# Side-chain replacements in a nanobody against tRNA-specific adenosine deaminase

The target was tRNA-specific adenosine deaminase from *Escherichia coli* O6:H1.

Target sequence: MSEVEFSHEYWMRHAMTLAKRAWDEREVPVGAVLVHNNRVIGEGWNRPIGRHDPTAHAEIMALRQGGLVMQNYRLIDATLYVTLEPCVMCAGAMIHSRIGRVVFGARDAKTGAAGSLMDVLHHPGMNHRVEITEGILADECAALLSDFFRMRRQEIKAQKKAQSSTD

Starting nanobody, numbered sequentially along the chain: QVQLQESGGGLVQAGGSLRLSCAASGSISSFDMLGWYRQAPGKEREFVAAILDTGLLIYRDSVKGRFTISRDNAKNTVYLQMNSLKPEDTAVYYCAAYLDAGGGEYDYWGQGTQVTVSS

All structures and outcomes were computational predictions, and none was confirmed by experiment.

## The binder's CDR2 and CDR3 loops

The first mutant combined p.Thr54Ile in CDR2 with p.Gly102Gln and p.Tyr106Glu in CDR3. In the starting design, the initial reference, Thr54 lay against target Arg21, Glu43 and Trp45 and hydrogen-bonded to the glutamate. Gly102 grazed target Asp53 and Arg64, and Tyr106 rested on target Leu68. Owing to these replacements, the predicted complex weakened greatly. No reliable pose emerged, and the loss could not be assigned to any one change.

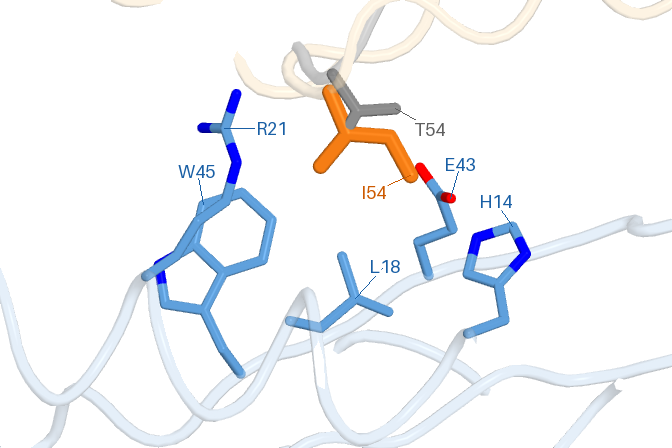
Binder p.Thr54Ile, overlaid on the reference pose near target Arg21, Glu43 and Trp45, with the old side chain gray, the new one orange and target residues blue. Only one of the repeated predictions is pictured each time, with dashes for its possible hydrogen bonds; the text goes by what most predictions agree on, which may be fewer bonds.

The next mutant carried p.Thr54Tyr alone, exchanging the threonine that bonded to target Glu43. For this replacement, predicted binding was far lower. The binder could not be placed with confidence, which suggested that a bulky phenol could not stand in for the small hydroxyl-bearing side chain.

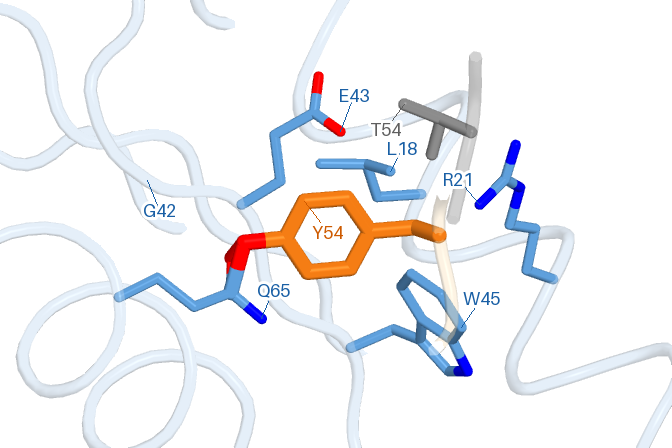
Binder p.Thr54Tyr beside target Arg21, Glu43 and Trp45.

Within CDR3, p.Tyr98Arg, p.Gly102Gln and p.Tyr106Trp altered two tyrosines lying on target Leu68 and the glycine near target Asp53 and Arg64. The mutant's modelled grip was far looser than before. No dependable pose was available to explain this, although a new positive charge near target Arg64 may have contributed.

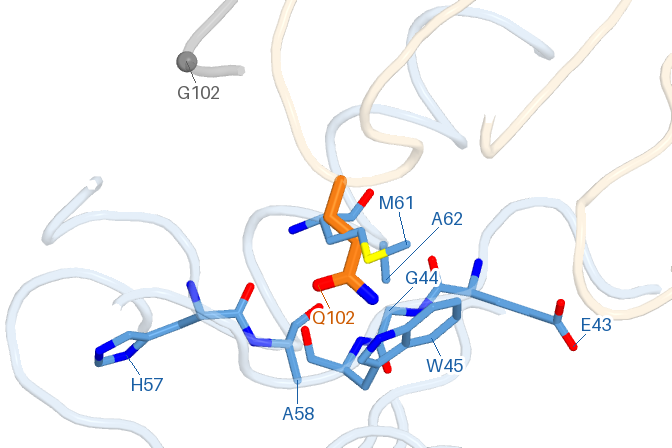
Binder p.Gly102Gln, overlaid on the reference pose, with target residues including Trp45, His57 and Met61.

The replacement p.Thr54Gly removed the side chain lying against target Arg21, Glu43 and Trp45. Once it was made, the binder was predicted to hold the target much more loosely than the reference did. Gly54 offered only a backbone hydrogen bond to target Arg21, so the lost packing and the lost bond to Glu43 were the likely causes.

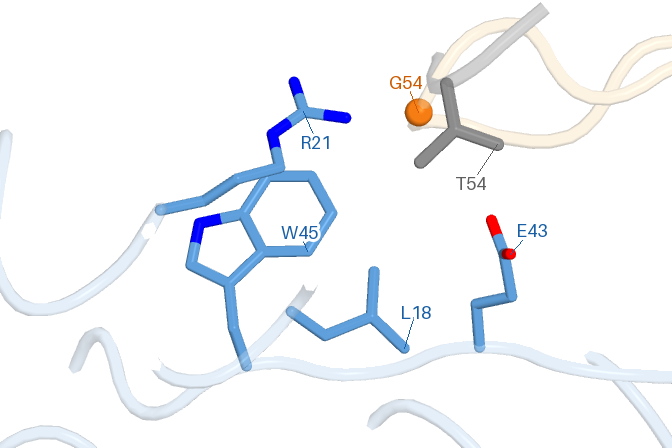
Binder p.Thr54Gly with target Leu18, Arg21, Glu43 and Trp45.

The neighbouring p.Asp53Ser replaced a binder aspartate that formed a salt bridge with target Arg21 and leaned on target Trp45. Next to the reference, this mutant was predicted to bind better, and it became the new reference. Ser53 only brushed those two residues. The salt bridge may not have repaid the cost of stripping water from a carboxylate beside an aromatic ring.

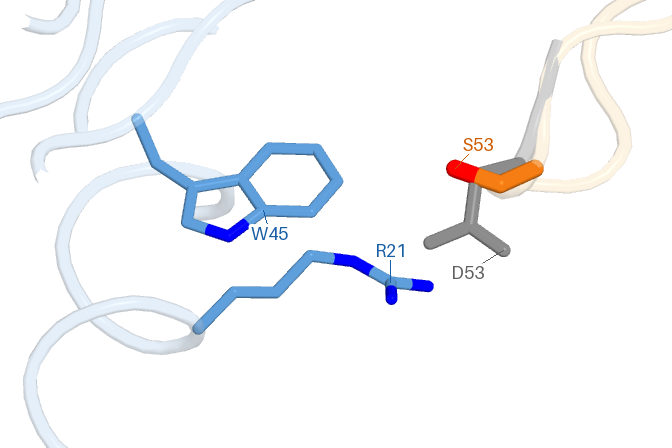
Binder p.Asp53Ser next to target Arg21 and Trp45.

## The target helix around Leu68

In CDR1, p.Met33Ala shortened a side chain that lay across target Gln65 and Leu68. With this replacement on the binder, predicted binding was sharply down against the reference. The pose was uncertain, but alanine was probably too short to cover this patch of helix.

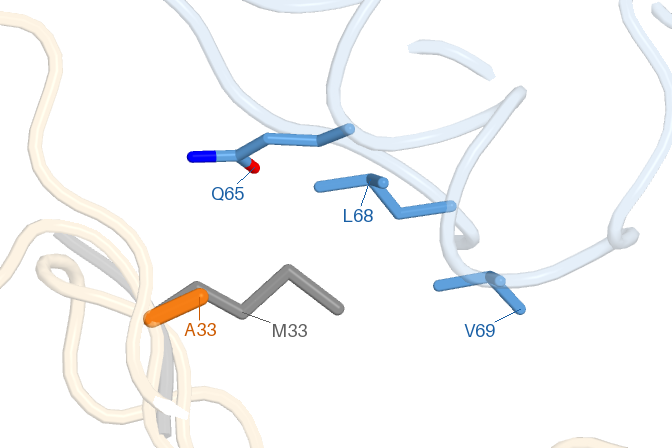
Binder p.Met33Ala, overlaid on the reference pose, with target Gln65, Leu68 and Val69.

In CDR3, p.Tyr98Trp enlarged a ring resting on target Leu68. After this replacement, the modelled complex stayed about as stable as before, and the reference was retained. Trp98 met the same leucine, and its extra surface apparently found nothing further to engage.

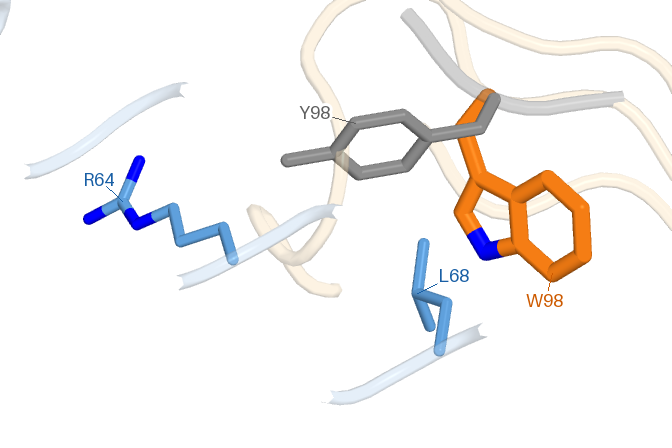
Binder p.Tyr98Trp near target Arg64 and Leu68.

The replacement p.Tyr98Phe removed the hydroxyl from that same ring on target Leu68. For this mutant, computed binding was higher, and it was carried forward. Phe98 kept the leucine contact, while binder Leu52 reached target Gln65. Binder Asp100 traded its backbone hydrogen bond to target Arg51 for a salt bridge, but also approached the like-charged target Asp53. The gain may have come from these adjustments as much as from the less polar ring.

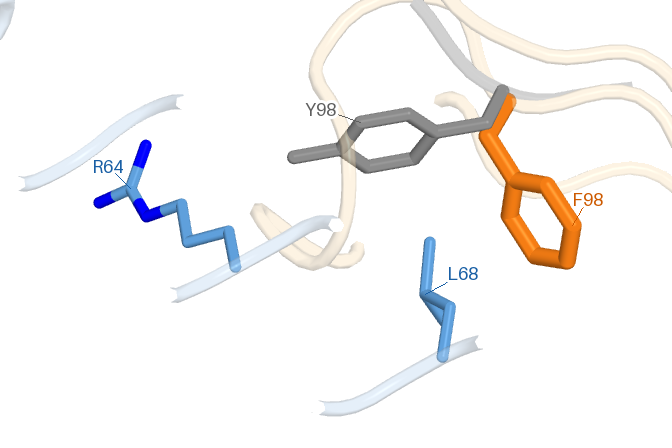
Binder p.Tyr98Phe near target Arg64 and Leu68.

The following mutant combined p.Ser53Pro, p.Asp100Phe and p.Asp107Ser. Binder Ser53 had skimmed target Arg21 and Trp45, Asp100 had paired with target Arg51 and Arg64 close to target Asp53, and binder Asp107 had made no lasting contact. Compared with the reference, the mutant was predicted to bind better and took its place.

Phe100 lay against target Met61, Arg64, Gln65 and Leu68, with its backbone bonded to target Arg51. Pro53 made only glancing contacts, and Ser107 no steady ones. Backbone hydrogen bonds also appeared from binder Asp32 to target Gln65, and from framework Arg45 and Phe47 to target Gln71, superseding the earlier Arg45 bond. Covering the helix with a ring while relieving charge repulsion was a plausible explanation, although no mutant isolated that replacement.

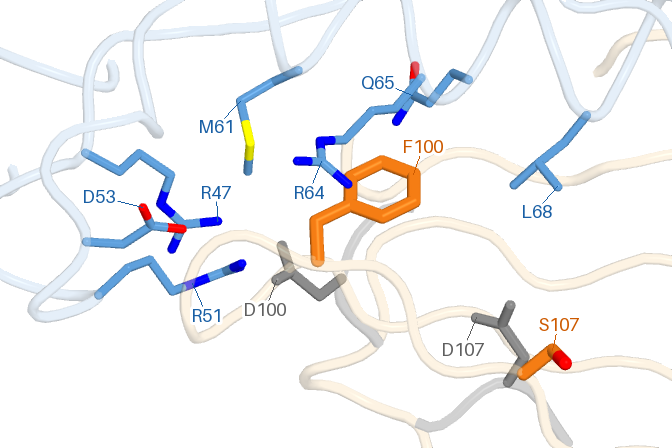
Binder p.Asp100Phe and p.Asp107Ser with target Arg51, Met61, Arg64, Gln65 and Leu68.

## The target surface around Arg51 and Asp53

In CDR1, p.Asp32Tyr replaced a residue with a salt bridge to target Arg51 and a backbone bond to target Gln65. With tyrosine on the binder, predicted binding was down against the reference. Tyr32 kept the backbone bond and touched target Met61 and Gln65, and binder Lys64 met target Arg39. However, the salt bridge disappeared, as did the contacts of binder Arg45 and Phe47 with target Gln71. These losses presumably outweighed the new packing.

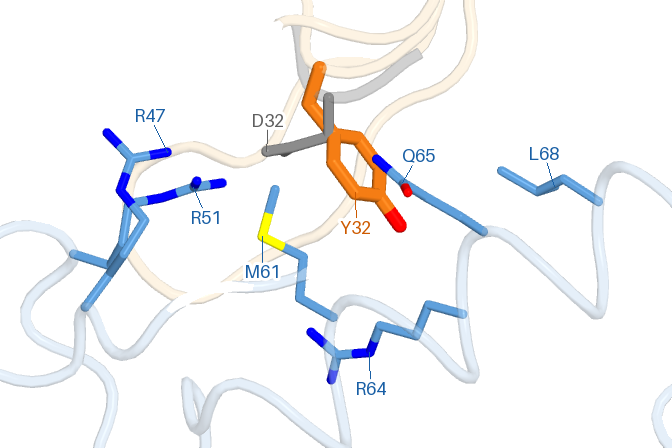
Binder p.Asp32Tyr among target Arg51, Met61 and Gln65.

The replacement p.Gly102Asn added a side chain where CDR3 just reached target Asp53. Following this change, the predicted complex remained about as strong as before, and glycine was kept. Asn102 formed a backbone hydrogen bond to that aspartate, perhaps worth little more than the bonds to water it displaced.

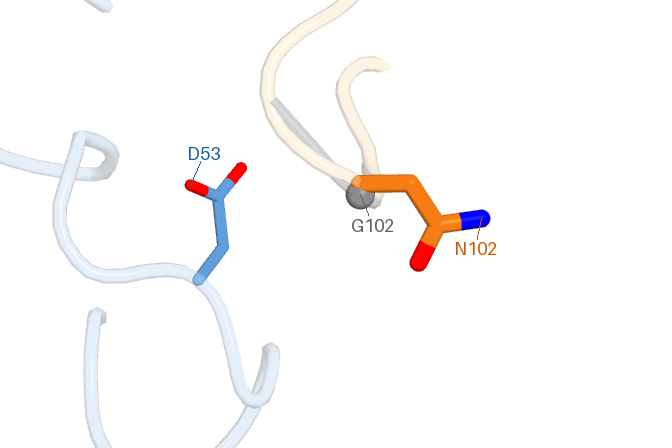
Binder p.Gly102Asn beside target Asp53.

Next, p.Asp32Gln, p.Pro53Trp and p.Phe100Gln were introduced together. They altered, respectively, the partner of target Arg51, a proline lightly touching target Arg21, Trp45 and Gln65, and the ring spanning target Met61 to Leu68. For this combination, predicted binding was far lower. No trustworthy pose remained, and lost charge pairing, crowding in CDR2 and lost nonpolar contact were all possible causes.

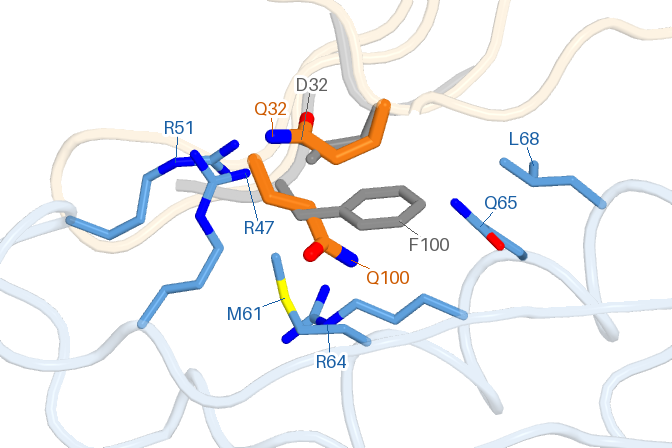
Binder p.Phe100Gln and p.Asp32Gln, overlaid on the reference pose, with target Arg51, Met61, Arg64 and Gln65.

## The target strands and the adjoining helix

In CDR2, p.Leu56Lys replaced a leucine lying on the target strand residues Val40 and Glu43. The mutant's modelled grip was no tighter or looser than before, and the reference stood. Lys56 touched the same pair, its aliphatic stem probably substituting for leucine.

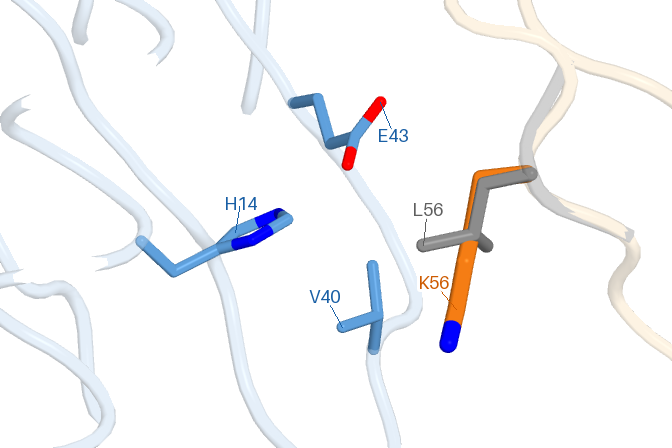
Binder p.Leu56Lys with target His14, Val40 and Glu43.

The replacement p.Phe98Tyr restored the hydroxyl to the ring on target Leu68. Once it was made, the binder was expected to hold about as tightly as the reference, which kept phenylalanine. The leucine contact persisted. The earlier advantage of Phe98 thus seemed to depend on its surroundings, which had since changed at binder positions 53, 100 and 107.

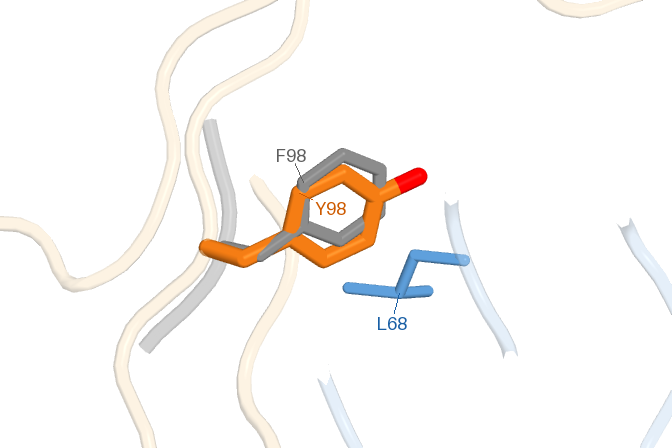
Binder p.Phe98Tyr against target Leu68.

Another mutant joined p.Thr54Gly, p.Leu56Ile and p.Glu105Phe. Thr54 had retained its contacts with target Arg21, Glu43 and Trp45, Leu56 lay on target Val40 and Glu43, and Glu105 of CDR3 rested on target Leu68. Next to the reference, the mutant was predicted to bind worse. Ile56 additionally reached target His14, Phe105 stayed on the leucine, and several contacts shifted elsewhere. Gly54 lost the hydrogen bond and only grazed target Arg21 and Glu43, making it the likeliest cause given its earlier effect alone.

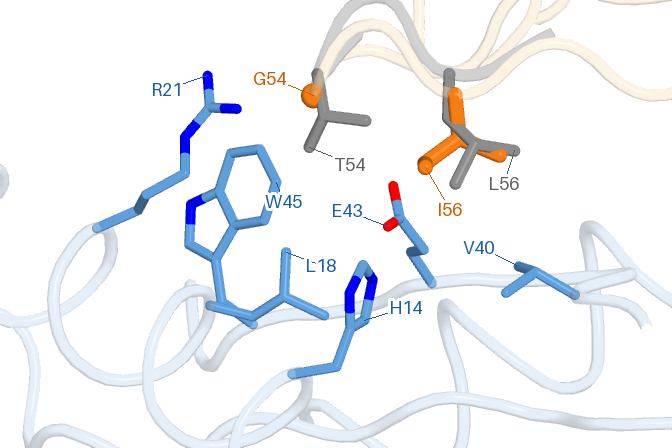
Binder p.Leu56Ile and p.Thr54Gly with target His14, Arg21, Val40, Glu43 and Trp45.

## CDR1 and CDR3 along the target helix

The replacement p.Glu105Phe was then examined alone, at its contact with target Leu68. With this change on the binder, predicted binding was flat against the reference, and it was not adopted. Phe105 kept that contact, while binder Gly102 gained a backbone bond to target Arg51 and binder Gly103 lost one to target Arg64. This apparently even exchange pointed to CDR2 as the source of the preceding loss.

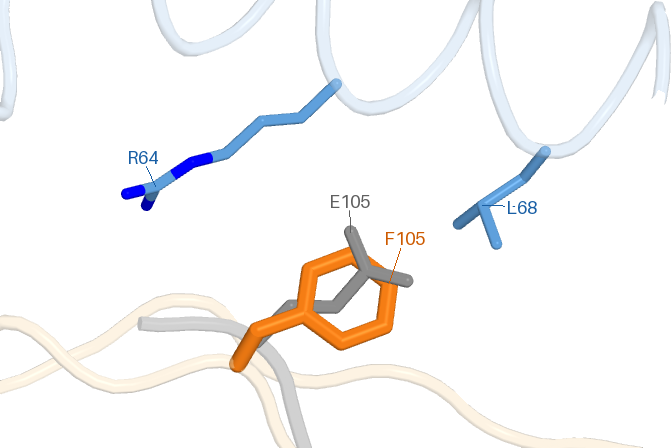
Binder p.Glu105Phe near target Arg64 and Leu68.

The combination of p.Met33Phe, p.Phe98Tyr and p.Leu99Trp changed two residues lying on target Leu68 and a leucine that skimmed target Arg51. With these replacements, the computed complex stayed about as stable as before, leaving the reference unchanged. Phe33 covered target Gln65, Leu68 and Val69, Tyr98 remained on target Leu68, and Trp99 settled against target Arg51. Binder Glu105 lost its contact with that leucine, which may have offset the added packing.

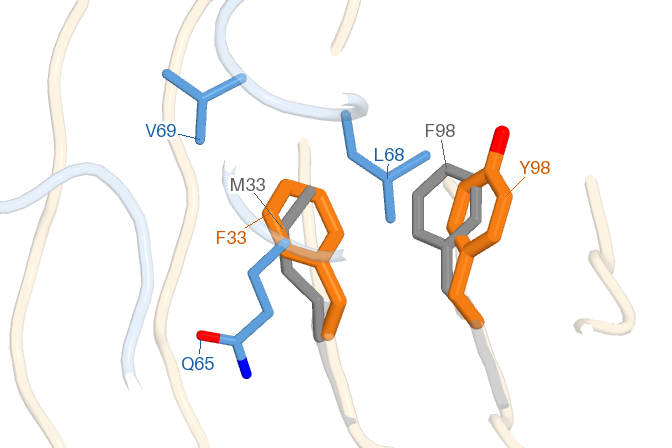
Binder p.Met33Phe and p.Phe98Tyr with target Gln65, Leu68 and Val69.

The same p.Met33Phe and p.Phe98Tyr replacements over target Leu68 were also combined with p.Gly104Arg, at a glycine whose backbone bonded to target Arg64. This mutant's predicted grip was neither tighter nor looser than before, and it was not carried forward. Both rings made the same contacts as in the preceding mutant, and binder Gly102 gained a backbone bond to target Arg51. Arg104 found no steady partner, while binder Phe100, Gly103 and Glu105 lost contacts with target Gln65, Arg64 and Leu68, respectively. Gains and losses seemingly balanced.

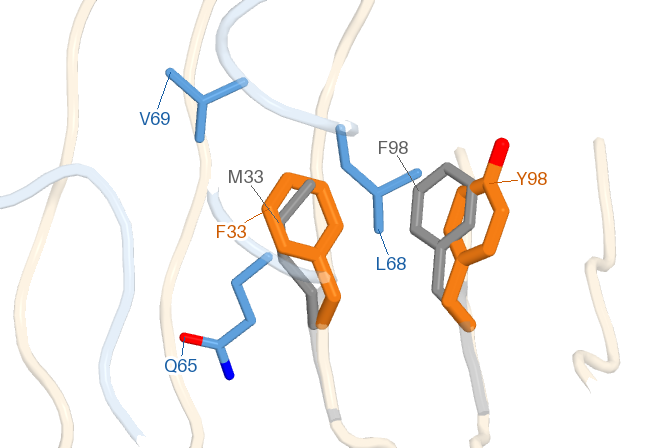
Binder p.Met33Phe and p.Phe98Tyr beside target Gln65, Leu68 and Val69.

## The interface as a whole

The best design was the reference established by the ninth mutant. It differed from the start by p.Asp53Pro, p.Tyr98Phe, p.Asp100Phe and p.Asp107Ser, and was predicted to bind far better.

Final sequence: QVQLQESGGGLVQAGGSLRLSCAASGSISSFDMLGWYRQAPGKEREFVAAILPTGLLIYRDSVKGRFTISRDNAKNTVYLQMNSLKPEDTAVYYCAAFLFAGGGEYSYWGQGTQVTVSS

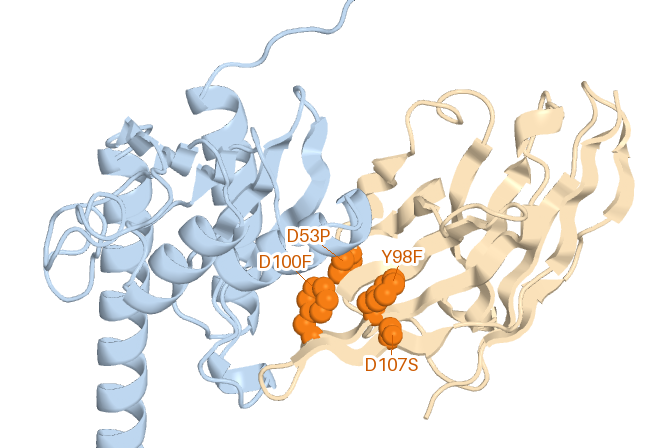
The final complex, with the target pale blue, the binder pale orange and the side chains that differ from the start as orange spheres.

The predictions favored a binder that covered the target helix around Leu68 with sizeable nonpolar side chains. Methionine served at binder position 33, where phenylalanine was also tolerated in combination. Position 98 suited an aromatic ring, with phenylalanine matching or exceeding tyrosine according to context. Phe100 extended the cover toward target Met61, although its benefit was seen only alongside other replacements.

Around this patch, the models favored the small, hydrogen-bonding binder Thr54 against target Glu43, and the acidic binder Asp32 opposite target Arg51. Binder position 53 did well with a compact, uncharged residue, and position 56 accepted leucine or lysine. The framework, which was never varied, also contributed: Tyr37, Arg45 and Phe47 engaged target Gln71, binder Ile58 lay on target Ile41 and Val69, and binder Asp61 paired with target Arg39.

The predictions disfavored glycine or tyrosine at binder position 54, alanine at 33 and tyrosine at 32. Combinations that put charged or amide side chains in place of the rings at 98, 100 or 106 also fared poorly. Not every target arginine needed an acidic partner, and additional contacts did not in themselves improve predicted binding.